The target is a bacterial DUF370 domain-containing protein.

Target sequence: MYLHLGQDTVVKLEDIVGIFDIENATISKHTKNYLAEAQRKGRVVNVSSEIPKSFCVCIQNGEVTVYVSQISSVTLKRRSGYIESIANI

Starting nanobody, numbered sequentially along the chain: EVQLVESGGGLVQAGGSLRLFCAASGFTVGDYSMAWLRQAPGKRREWVALIFRVVLNSYAKSVKDRFTISRDNAKNTVSLQMNSLKPEDTAIYFCAKSDSRKGLSLDSWGQGTQVTVSS

Folding the sequences together gives this model.
């Protein structure tokens, strides 16, 4: 089961920790720590050269990867059937 | 009153480096997403680098791994470190502020600073 984040980028739904609006997200301390870790390790993936609207936090084999997408968080959540409970990790 | 003033532009040889600065007043840069855009002669204005309120950075494909956007909250500035400059980077560079209530909608920018890269 995969979610398309734009361009050639897909992720497994099971790897997704949260999907967030890049401008308006209220970010928990745990999510801030994931973002900082991903940036420090160079694991922030810009899906497109278009202006970003969302970011998706994934854990893959114990590693945090953050995907930055031009697709809105509302659209990504609707396509995935994603439920908000994971966004508070 | 919101104001953005870009500085640090100039003439530089290809392969060289330059650091641009954006001094902000009337708001706190850490509370908004901030951007660098550029406009080359005869071209549309294009985004170059973004730094989001949530501490993520994003770059246009043409400048990735060469440019670095950063924020200094103590000085209320945003900067753009530009390395390995190419003649194609010649442009007027603008600093811009987002309107956080409308998403990434750029609502204020400065007058720009000229960067000229000679071969």
């Amino acid at each position: 089961m995969y979610l398309h984040l734009g361009q050639d980028t897909v992720v497994k739904l099971e790897d997704i920790v949260g999907i967030f609006d890049i401008e308006n997200a209220t970010i928990s301390k745990h999510t801030k720590n994931y973002l900082a870790e991903a940036q420090r390790k160079g694991r922030v993936v810009n899906v497109s050269s278009e202006i970003p609207k969302s970011f998706c936090v994934c854990i893959q084999n114990g590693e945090v990867t953050v995907y930055v997408s031009q697709i809105s968080s509302v659209t990504l959540k609707r396509r995935s059937g994603y439920i908000e409970s994971i966004a508070n990790i | 009153e919101v104001q953005l003033v870009e500085s640090g532009g100039g003439l530089v040889q290809a392969g060289g480096s330059l650091r641009l600065f954006c001094a902000a007043s009337g708001f706190t840069v850490g509370d908004y997403s901030m951007a660098w855009l550029r406009q080359a002669p005869g071209k549309r204005r294009e985004w170059v680098a973004l730094i989001f309120r949530v501490v993520l950075n994003s770059y246009a494909k043409s400048v990735k791994d060469r440019f670095t956007i950063s924020r200094d909250n103590a000085k209320n500035t945003v900067s753009l470190q530009m390395n390995s400059l190419k003649p194609e980077d010649t442009a007027i560079y603008f600093c811009a502020k987002s309107d956080s209530r409308k998403g990434l909608s750029l609502d204020s920018w400065g007058q720009g600073t000229q960067v000229t890269v000679s071969s």

All structures and mutation effects here are computed predictions, not measurements.

Would N57->T tighten or loosen the binder's grip? In the starting design, our first template, N57 sits in CDR2 and only grazes target Q39 and N46.

Result: Neither, the prediction suggests, so the template stays. The mutant cannot be placed reliably on the target, leaving threonine's contacts unknown.

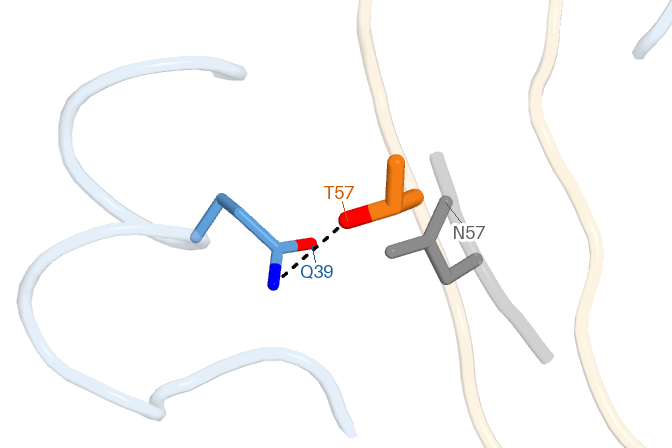
N57->T near target Q39, with the old side chain gray, the new one orange and target residues blue. In every panel, a dashed line is a polar contact in that particular model; only those that persist from model to model count as bonds in the text.

What is the expected effect of S33->D, F52->M and N57->Y together? Binder S33 in CDR1 hydrogen-bonds to target E23, binder F52 in CDR2 rests against target I22 and P52, and binder N57 is peripheral.

Result: They are expected to diminish binding. No dependable structure emerges, but aspartate could repel the negatively charged target E23.

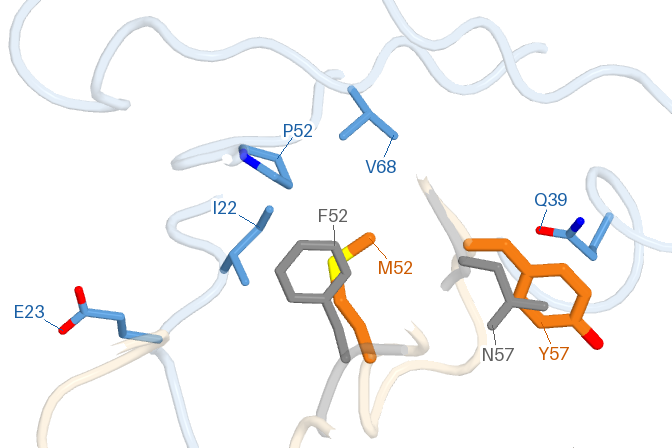
F52->M and N57->Y with target I22, E23, Q39, P52 and V68.

Does the G103->S mutant bind more or less avidly than the template? This CDR3 glycine brushes target E23 and N24.

Result: Less avidly, by prediction. Its placement is uncertain, though the loop may need a backbone shape that glycine adopts more easily.

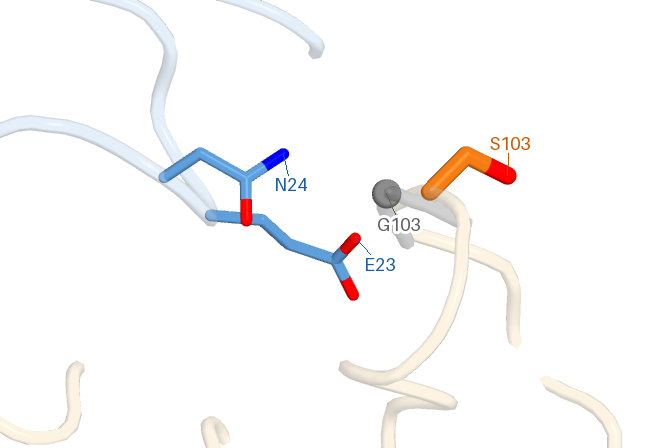
G103->S beside target E23 and N24.

Do R53->V, L56->N and L104->H make the binder stick better? In CDR2, R53 hydrogen-bonds to the backbone of target E23 and A25, while L56 nestles among target L35, V44, F55 and V66. L104 in CDR3 meets target E23 and I51.

Result: No, predicted binding worsens. The new contacts are unresolved, but putting polar asparagine in a hydrophobic patch is one plausible cost.

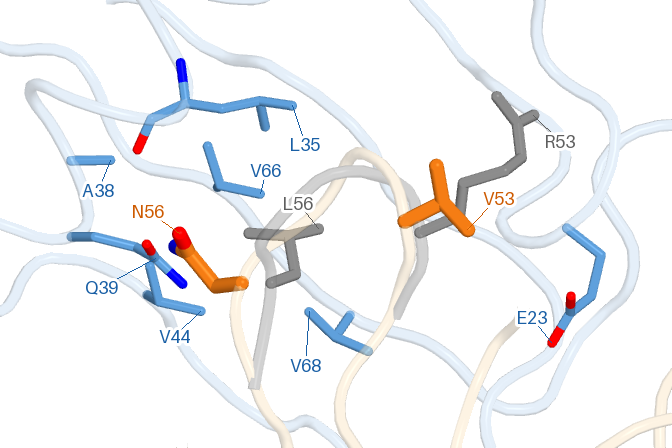
L56->N and R53->V, overlaid on the template's pose, with target E23, L35, A38, Q39, V44, V66 and V68.

Should L56->T and N57->Y go into an affinity-maturation round? Binder L56 occupies that hydrophobic patch, and its neighbour N57 lightly touches target Q39 and N46.

Result: No; they seem to undermine modelled binding. Without a trustworthy pose, we can only suspect that the smaller, more polar threonine covers the patch poorly.

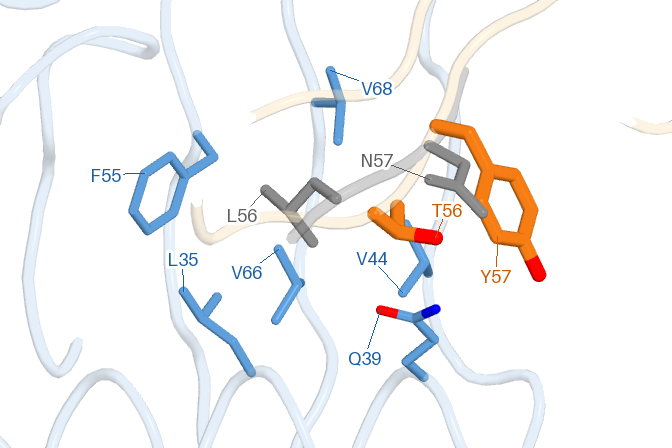
L56->T and N57->Y with target L35, Q39, V44, F55, V66 and V68.

What would S33->R, V54->Y and L104->F do to binding strength? Binder S33 bonds to target E23, V54 in CDR2 lies against target I27 and L35, and binder L104 contacts target E23 and I51.

Result: Probably weaken it, according to the prediction. All three side chains grow, so crowding is possible, but no reliable structure confirms it.

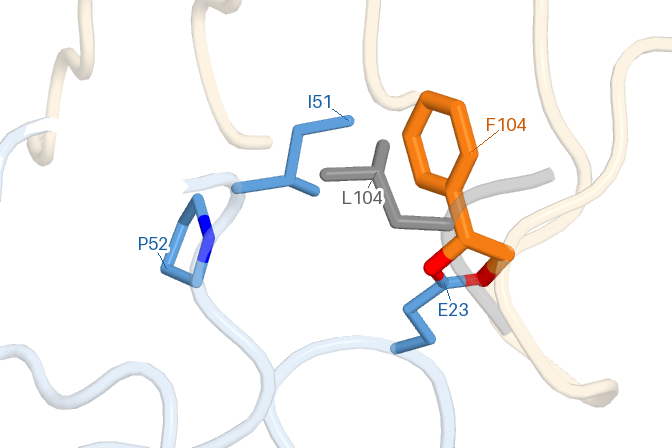
L104->F with target E23, I51 and P52.

Would N57->Q tighten or loosen the grip? It lengthens the binder amide skimming target Q39 and N46 by one carbon.

Result: Loosen it, in the model. The mutant has no settled pose, and contacts do not explain why glutamine fares worse than threonine.

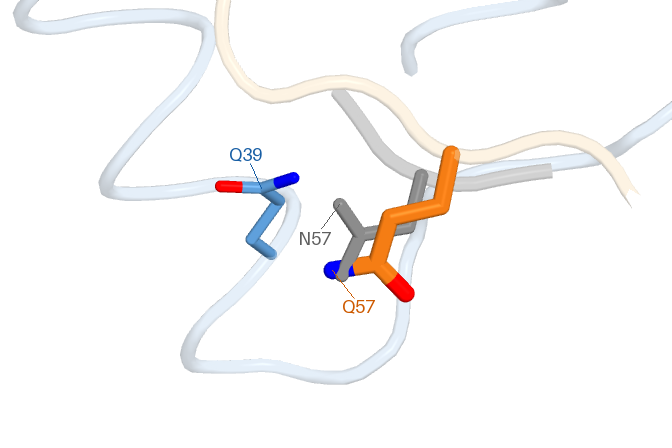
N57->Q near target Q39.

What effect should we expect from R53->H, Y59->N and G103->R? Binder R53 bonds to the backbone of target E23 and A25, Y59 in CDR2 has no lasting target contact, and binder G103 grazes target E23 and N24.

Result: Binding is expected to diminish. The geometry is uncertain, and losing either the arginine's hydrogen bonds or the glycine's flexibility could contribute.

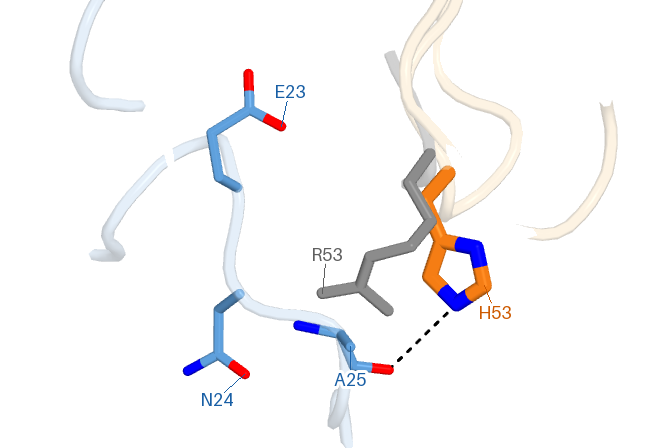
R53->H with target E23, N24 and A25.

Does Y59->G alone make the nanobody bind more or less avidly? It removes a ring with no consistent partner on the target.

Result: Less avidly, as computed. No clear pose offers an explanation, although tyrosine may support the binder's own fold better than glycine.

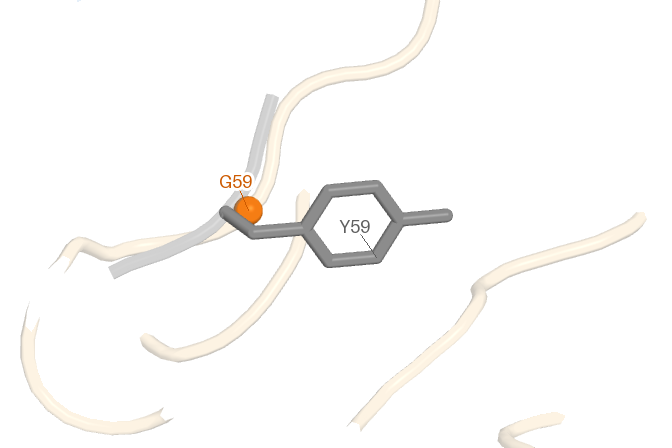
Y59->G, with no target residue close enough to draw.

Do S98->H and S100->D help the binder stick? Both CDR3 serines lightly touch target E23, and the second also brushes target N24.

Result: No, predicted binding stays roughly where it was, and the starting design remains the template. The new side chains cannot be located with confidence.

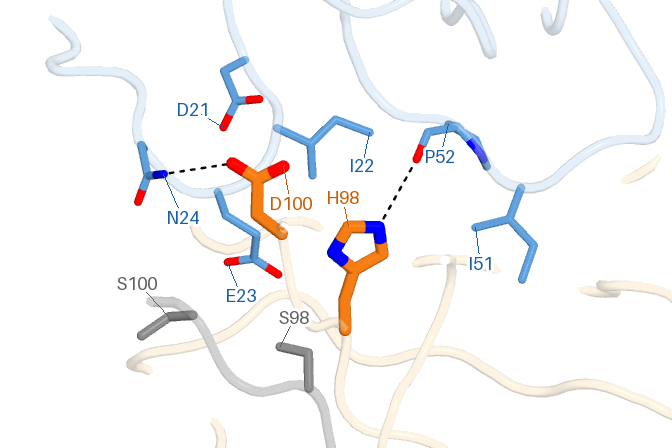
S98->H and S100->D with target D21, I22, E23, N24, I51 and P52.

Should S100->G go into affinity maturation? It strips the side chain from the binder serine bordering target E23 and N24.

Result: Yes; it seems to boost predicted binding greatly, and this mutant becomes the template. The glycine still only grazes those residues. Elsewhere, binder S33 and N57 gain backbone hydrogen bonds to target E23 and Q39 respectively, and binder F52 reaches target V68. Binder L56 loses target V44, and binder L104 loses target E23. Glycine may let CDR3 bend so that the other loops seat better.

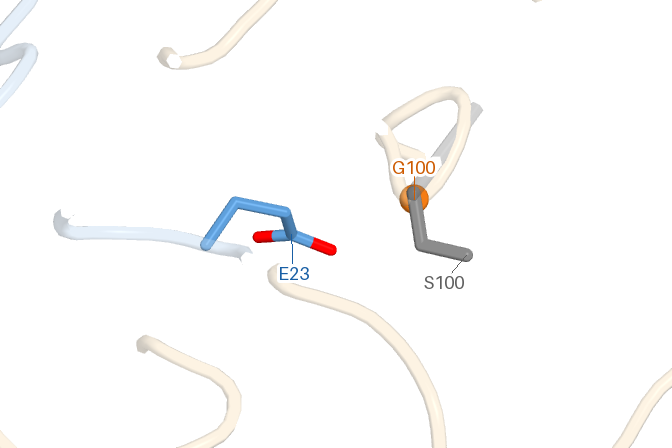
S100->G beside target E23.

What would S58->T and Y59->R do to binding strength? In the template's CDR2, S58 hydrogen-bonds to target N46, which binder Y59 now just reaches.

Result: Probably strengthen it, by prediction, so both are carried forward. Each new residue only skims target N46, and binder V55 loses its backbone hydrogen bond to target Q39. These contacts do not account for the gain.

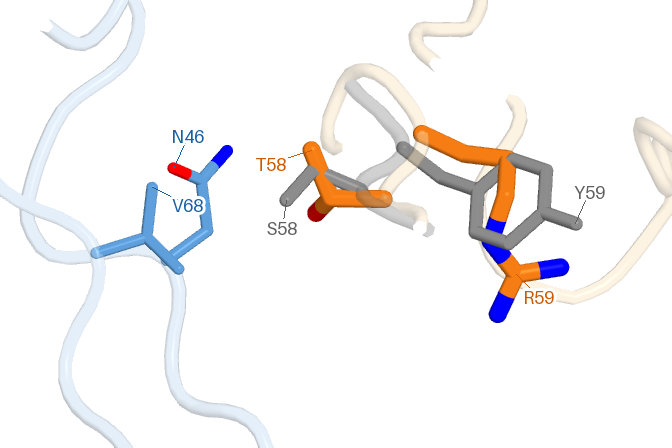
S58->T and Y59->R with target N46 and V68.

Would S33->R, V54->I and L56->I tighten or loosen the grip? Binder S33 holds target E23 through both backbone and side chain. Binder V54 and L56 share target L35 and F55, and reach target I27 and V66 respectively.

Result: Loosen it sharply, in the model, leaving no credible pose. Arginine may be too large to replace serine despite its attractive charge, or the isoleucines may have the wrong shape for the patch.

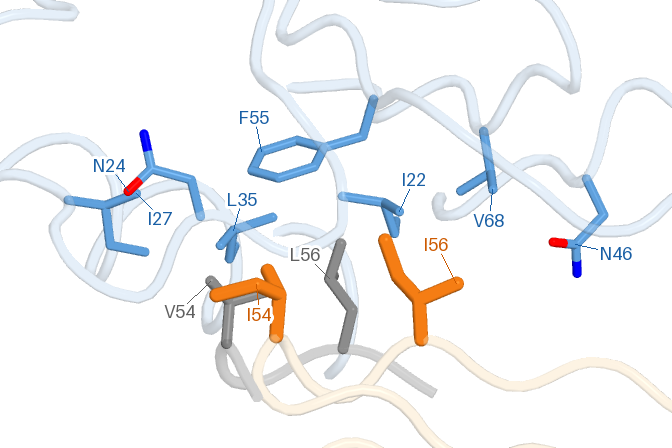
L56->I and V54->I with target I22, N24, I27, L35, N46, F55 and V68.

What is the expected effect of L56->W with S98->G? Binder L56 sits against target L35, F55 and V66, and binder S98 now hydrogen-bonds to target E23.

Result: They are expected to diminish binding greatly. Tryptophan contacts target I22, L35, F55 and V68, while glycine gives up the hydrogen bond. Binder F52 loses target P52 and V68, and binder S33 loses its backbone bond to target E23. The bulky tryptophan may displace its neighbours, though either mutation could be responsible.

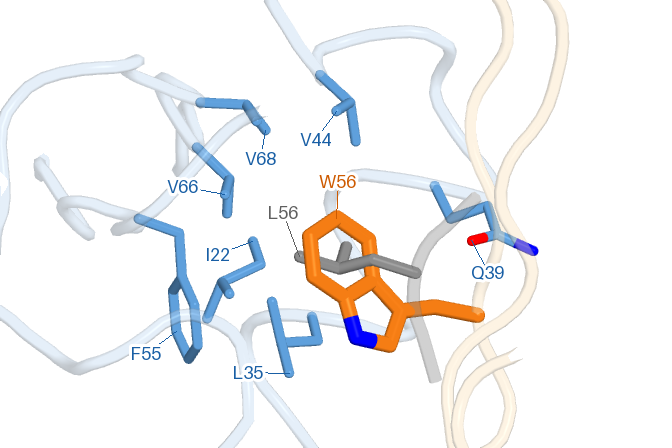
L56->W with target I22, L35, Q39, V44, F55, V66 and V68.

Does a mutant with F52->M and R101->Y bind more or less avidly? Binder F52 covers target I22, P52 and V68, while R101 in CDR3 brushes target E23 and N24.

Result: Less avidly, the prediction says. Methionine keeps target I22 and V68 but loses P52, and tyrosine hardly reaches target E23. Binder S33 again loses its backbone bond. A flexible chain may fill this hydrophobic site less well than a flat ring.

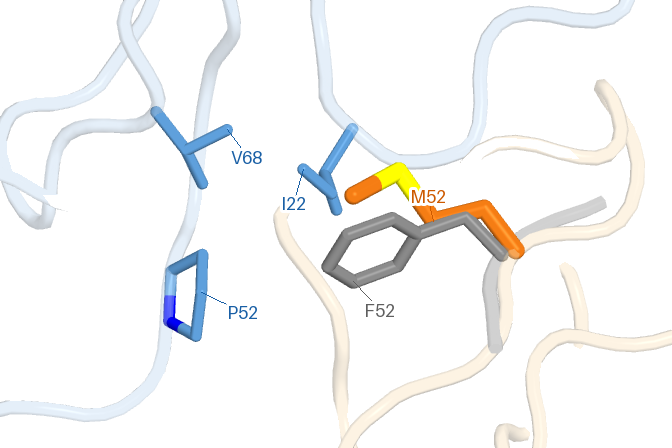
F52->M with target I22, P52 and V68.

Do V55->G, N57->H and L104->G make the binder stick better? In CDR2, V55 leans on target L35 and the N57 backbone bonds to target Q39. Binder L104 lies against target I22 and I51.

Result: Yes, modelled binding improves, and all three join the template. Histidine keeps the backbone bond and also presses against target Q39. Binder G55 has no persistent contact, and G104 merely grazes target I22 and K53. Binder S33 switches its hydrogen bonding from target E23 to the backbone of target I22. Removing bulk may let the loops settle, but no single mutation can take the credit.

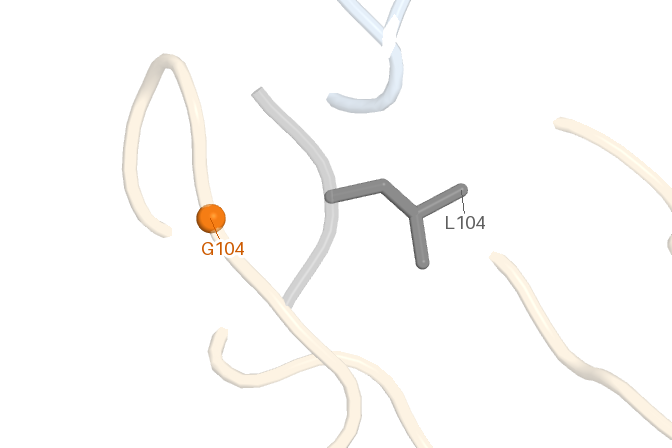
L104->G, with the earlier binder overlaid on the mutant's pose and no target residue close enough to draw.

Does T58->Y belong in affinity maturation? Binder T58 currently hydrogen-bonds to target N46.

Result: No; it seems to undermine predicted binding. Tyrosine bonds instead to the backbone of target S49 and lies along target E50, I51 and P52. The binder shifts, and its S33 and framework W47 lose their bonds to the backbone of target I22 and S49 respectively. The ring apparently makes its own contacts at the expense of the wider fit.

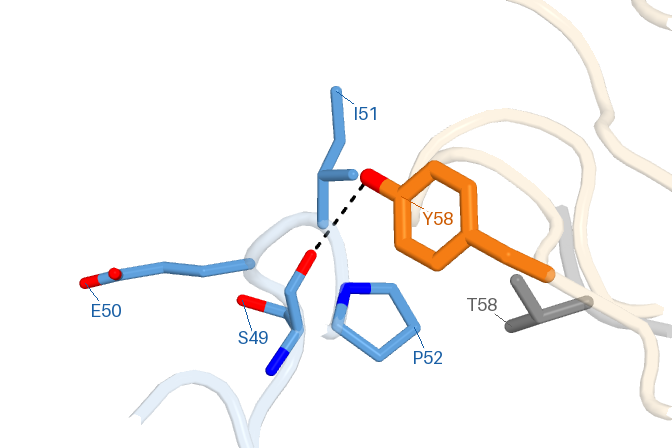
T58->Y with target S49, E50, I51 and P52, the earlier binder overlaid on the mutant's pose.

What would F52->P and R59->Y do to binding strength? Binder F52 now sits among target I22, S54, F55 and V68, and the backbone of binder R59 bonds to target N46.

Result: Probably weaken it severely, as computed. Tyrosine preserves the backbone bond, but proline retains only target I22, and binder T58 loses its bond to target N46. Proline is the likelier culprit, since it removes the aromatic surface and constrains the backbone.

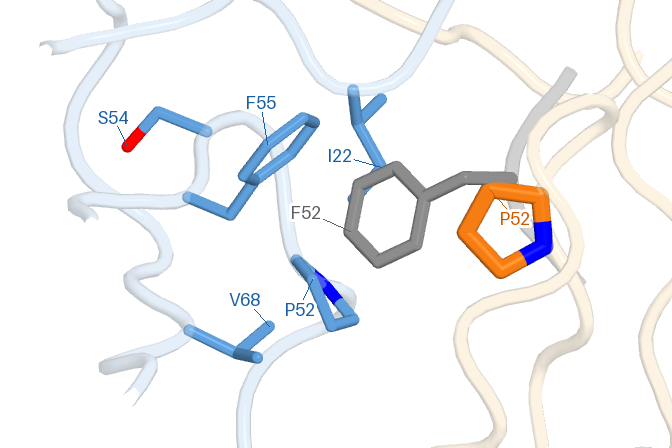
F52->P with target I22, P52, S54, F55 and V68.

Would S98->F and K102->A tighten or loosen the grip? In CDR3, S98 hydrogen-bonds to target E23, and K102 rests against target D21 and V74.

Result: Tighten it, by prediction, and both are kept. Phenylalanine spreads over target I22, E23 and I51, while alanine only brushes target D21. Binder S33 regains its bonds to target E23, and binder L50 meets target I22. The ring plausibly buries hydrophobic surface that serine left open, though the alanine may also contribute.

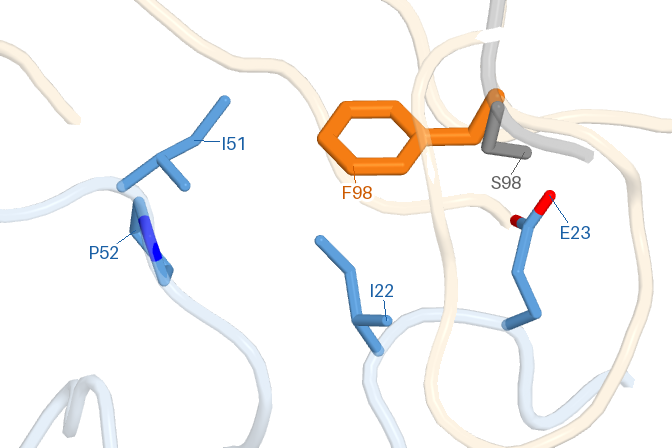
S98->F with target I22, E23, I51 and P52.

This mutant is the best design overall, with a confidently modelled interface and far better predicted binding than the start. It carries V55->G, N57->H, S58->T, Y59->R, S98->F, S100->G, K102->A and L104->G.

Final sequence: EVQLVESGGGLVQAGGSLRLFCAASGFTVGDYSMAWLRQAPGKRREWVALIFRVGLHTRAKSVKDRFTISRDNAKNTVSLQMNSLKPEDTAIYFCAKFDGRAGGSLDSWGQGTQVTVSS

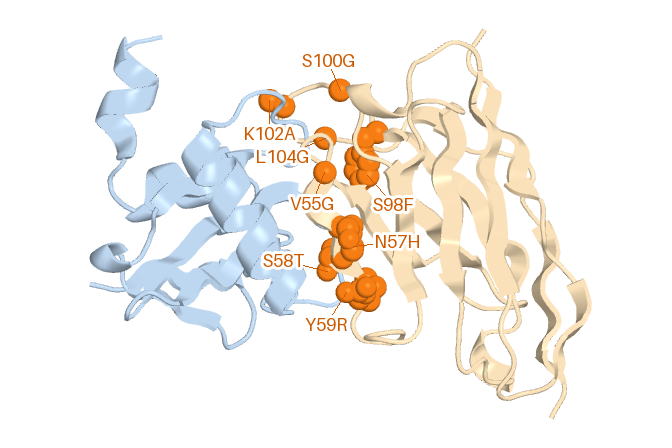
The final complex, with the target pale blue, the binder pale orange and side chains that differ from the start as orange spheres.

Against this target, the predictions favor a hydrophobic CDR2 core: aromatic F52 against target I22, F55 and V68, with the moderately sized V54 and L56 covering target I27, L35 and F55. Binder W47 and L50 extend that surface over the target loop around P52. Around it, they favor small polar side chains at binder positions 33 and 58, bonding to target E23 and N46, and backbone bonds from binder H57 and R59 to target Q39 and N46.

In CDR3, they favor an aromatic residue at 98 with small residues nearby. Glycine at 100 has the clearest support, as a large gain from a lone mutation. In the final model its backbone bonds to target E23, while those of binder G103 and G104 bond to target K53.

The predictions argue against serine at binder position 103, glutamine at 57, tyrosine at 58 and glycine at 59. They also discourage putting a charge at binder position 33 or replacing its F52, R53 or L56, although that evidence comes only from combined mutations.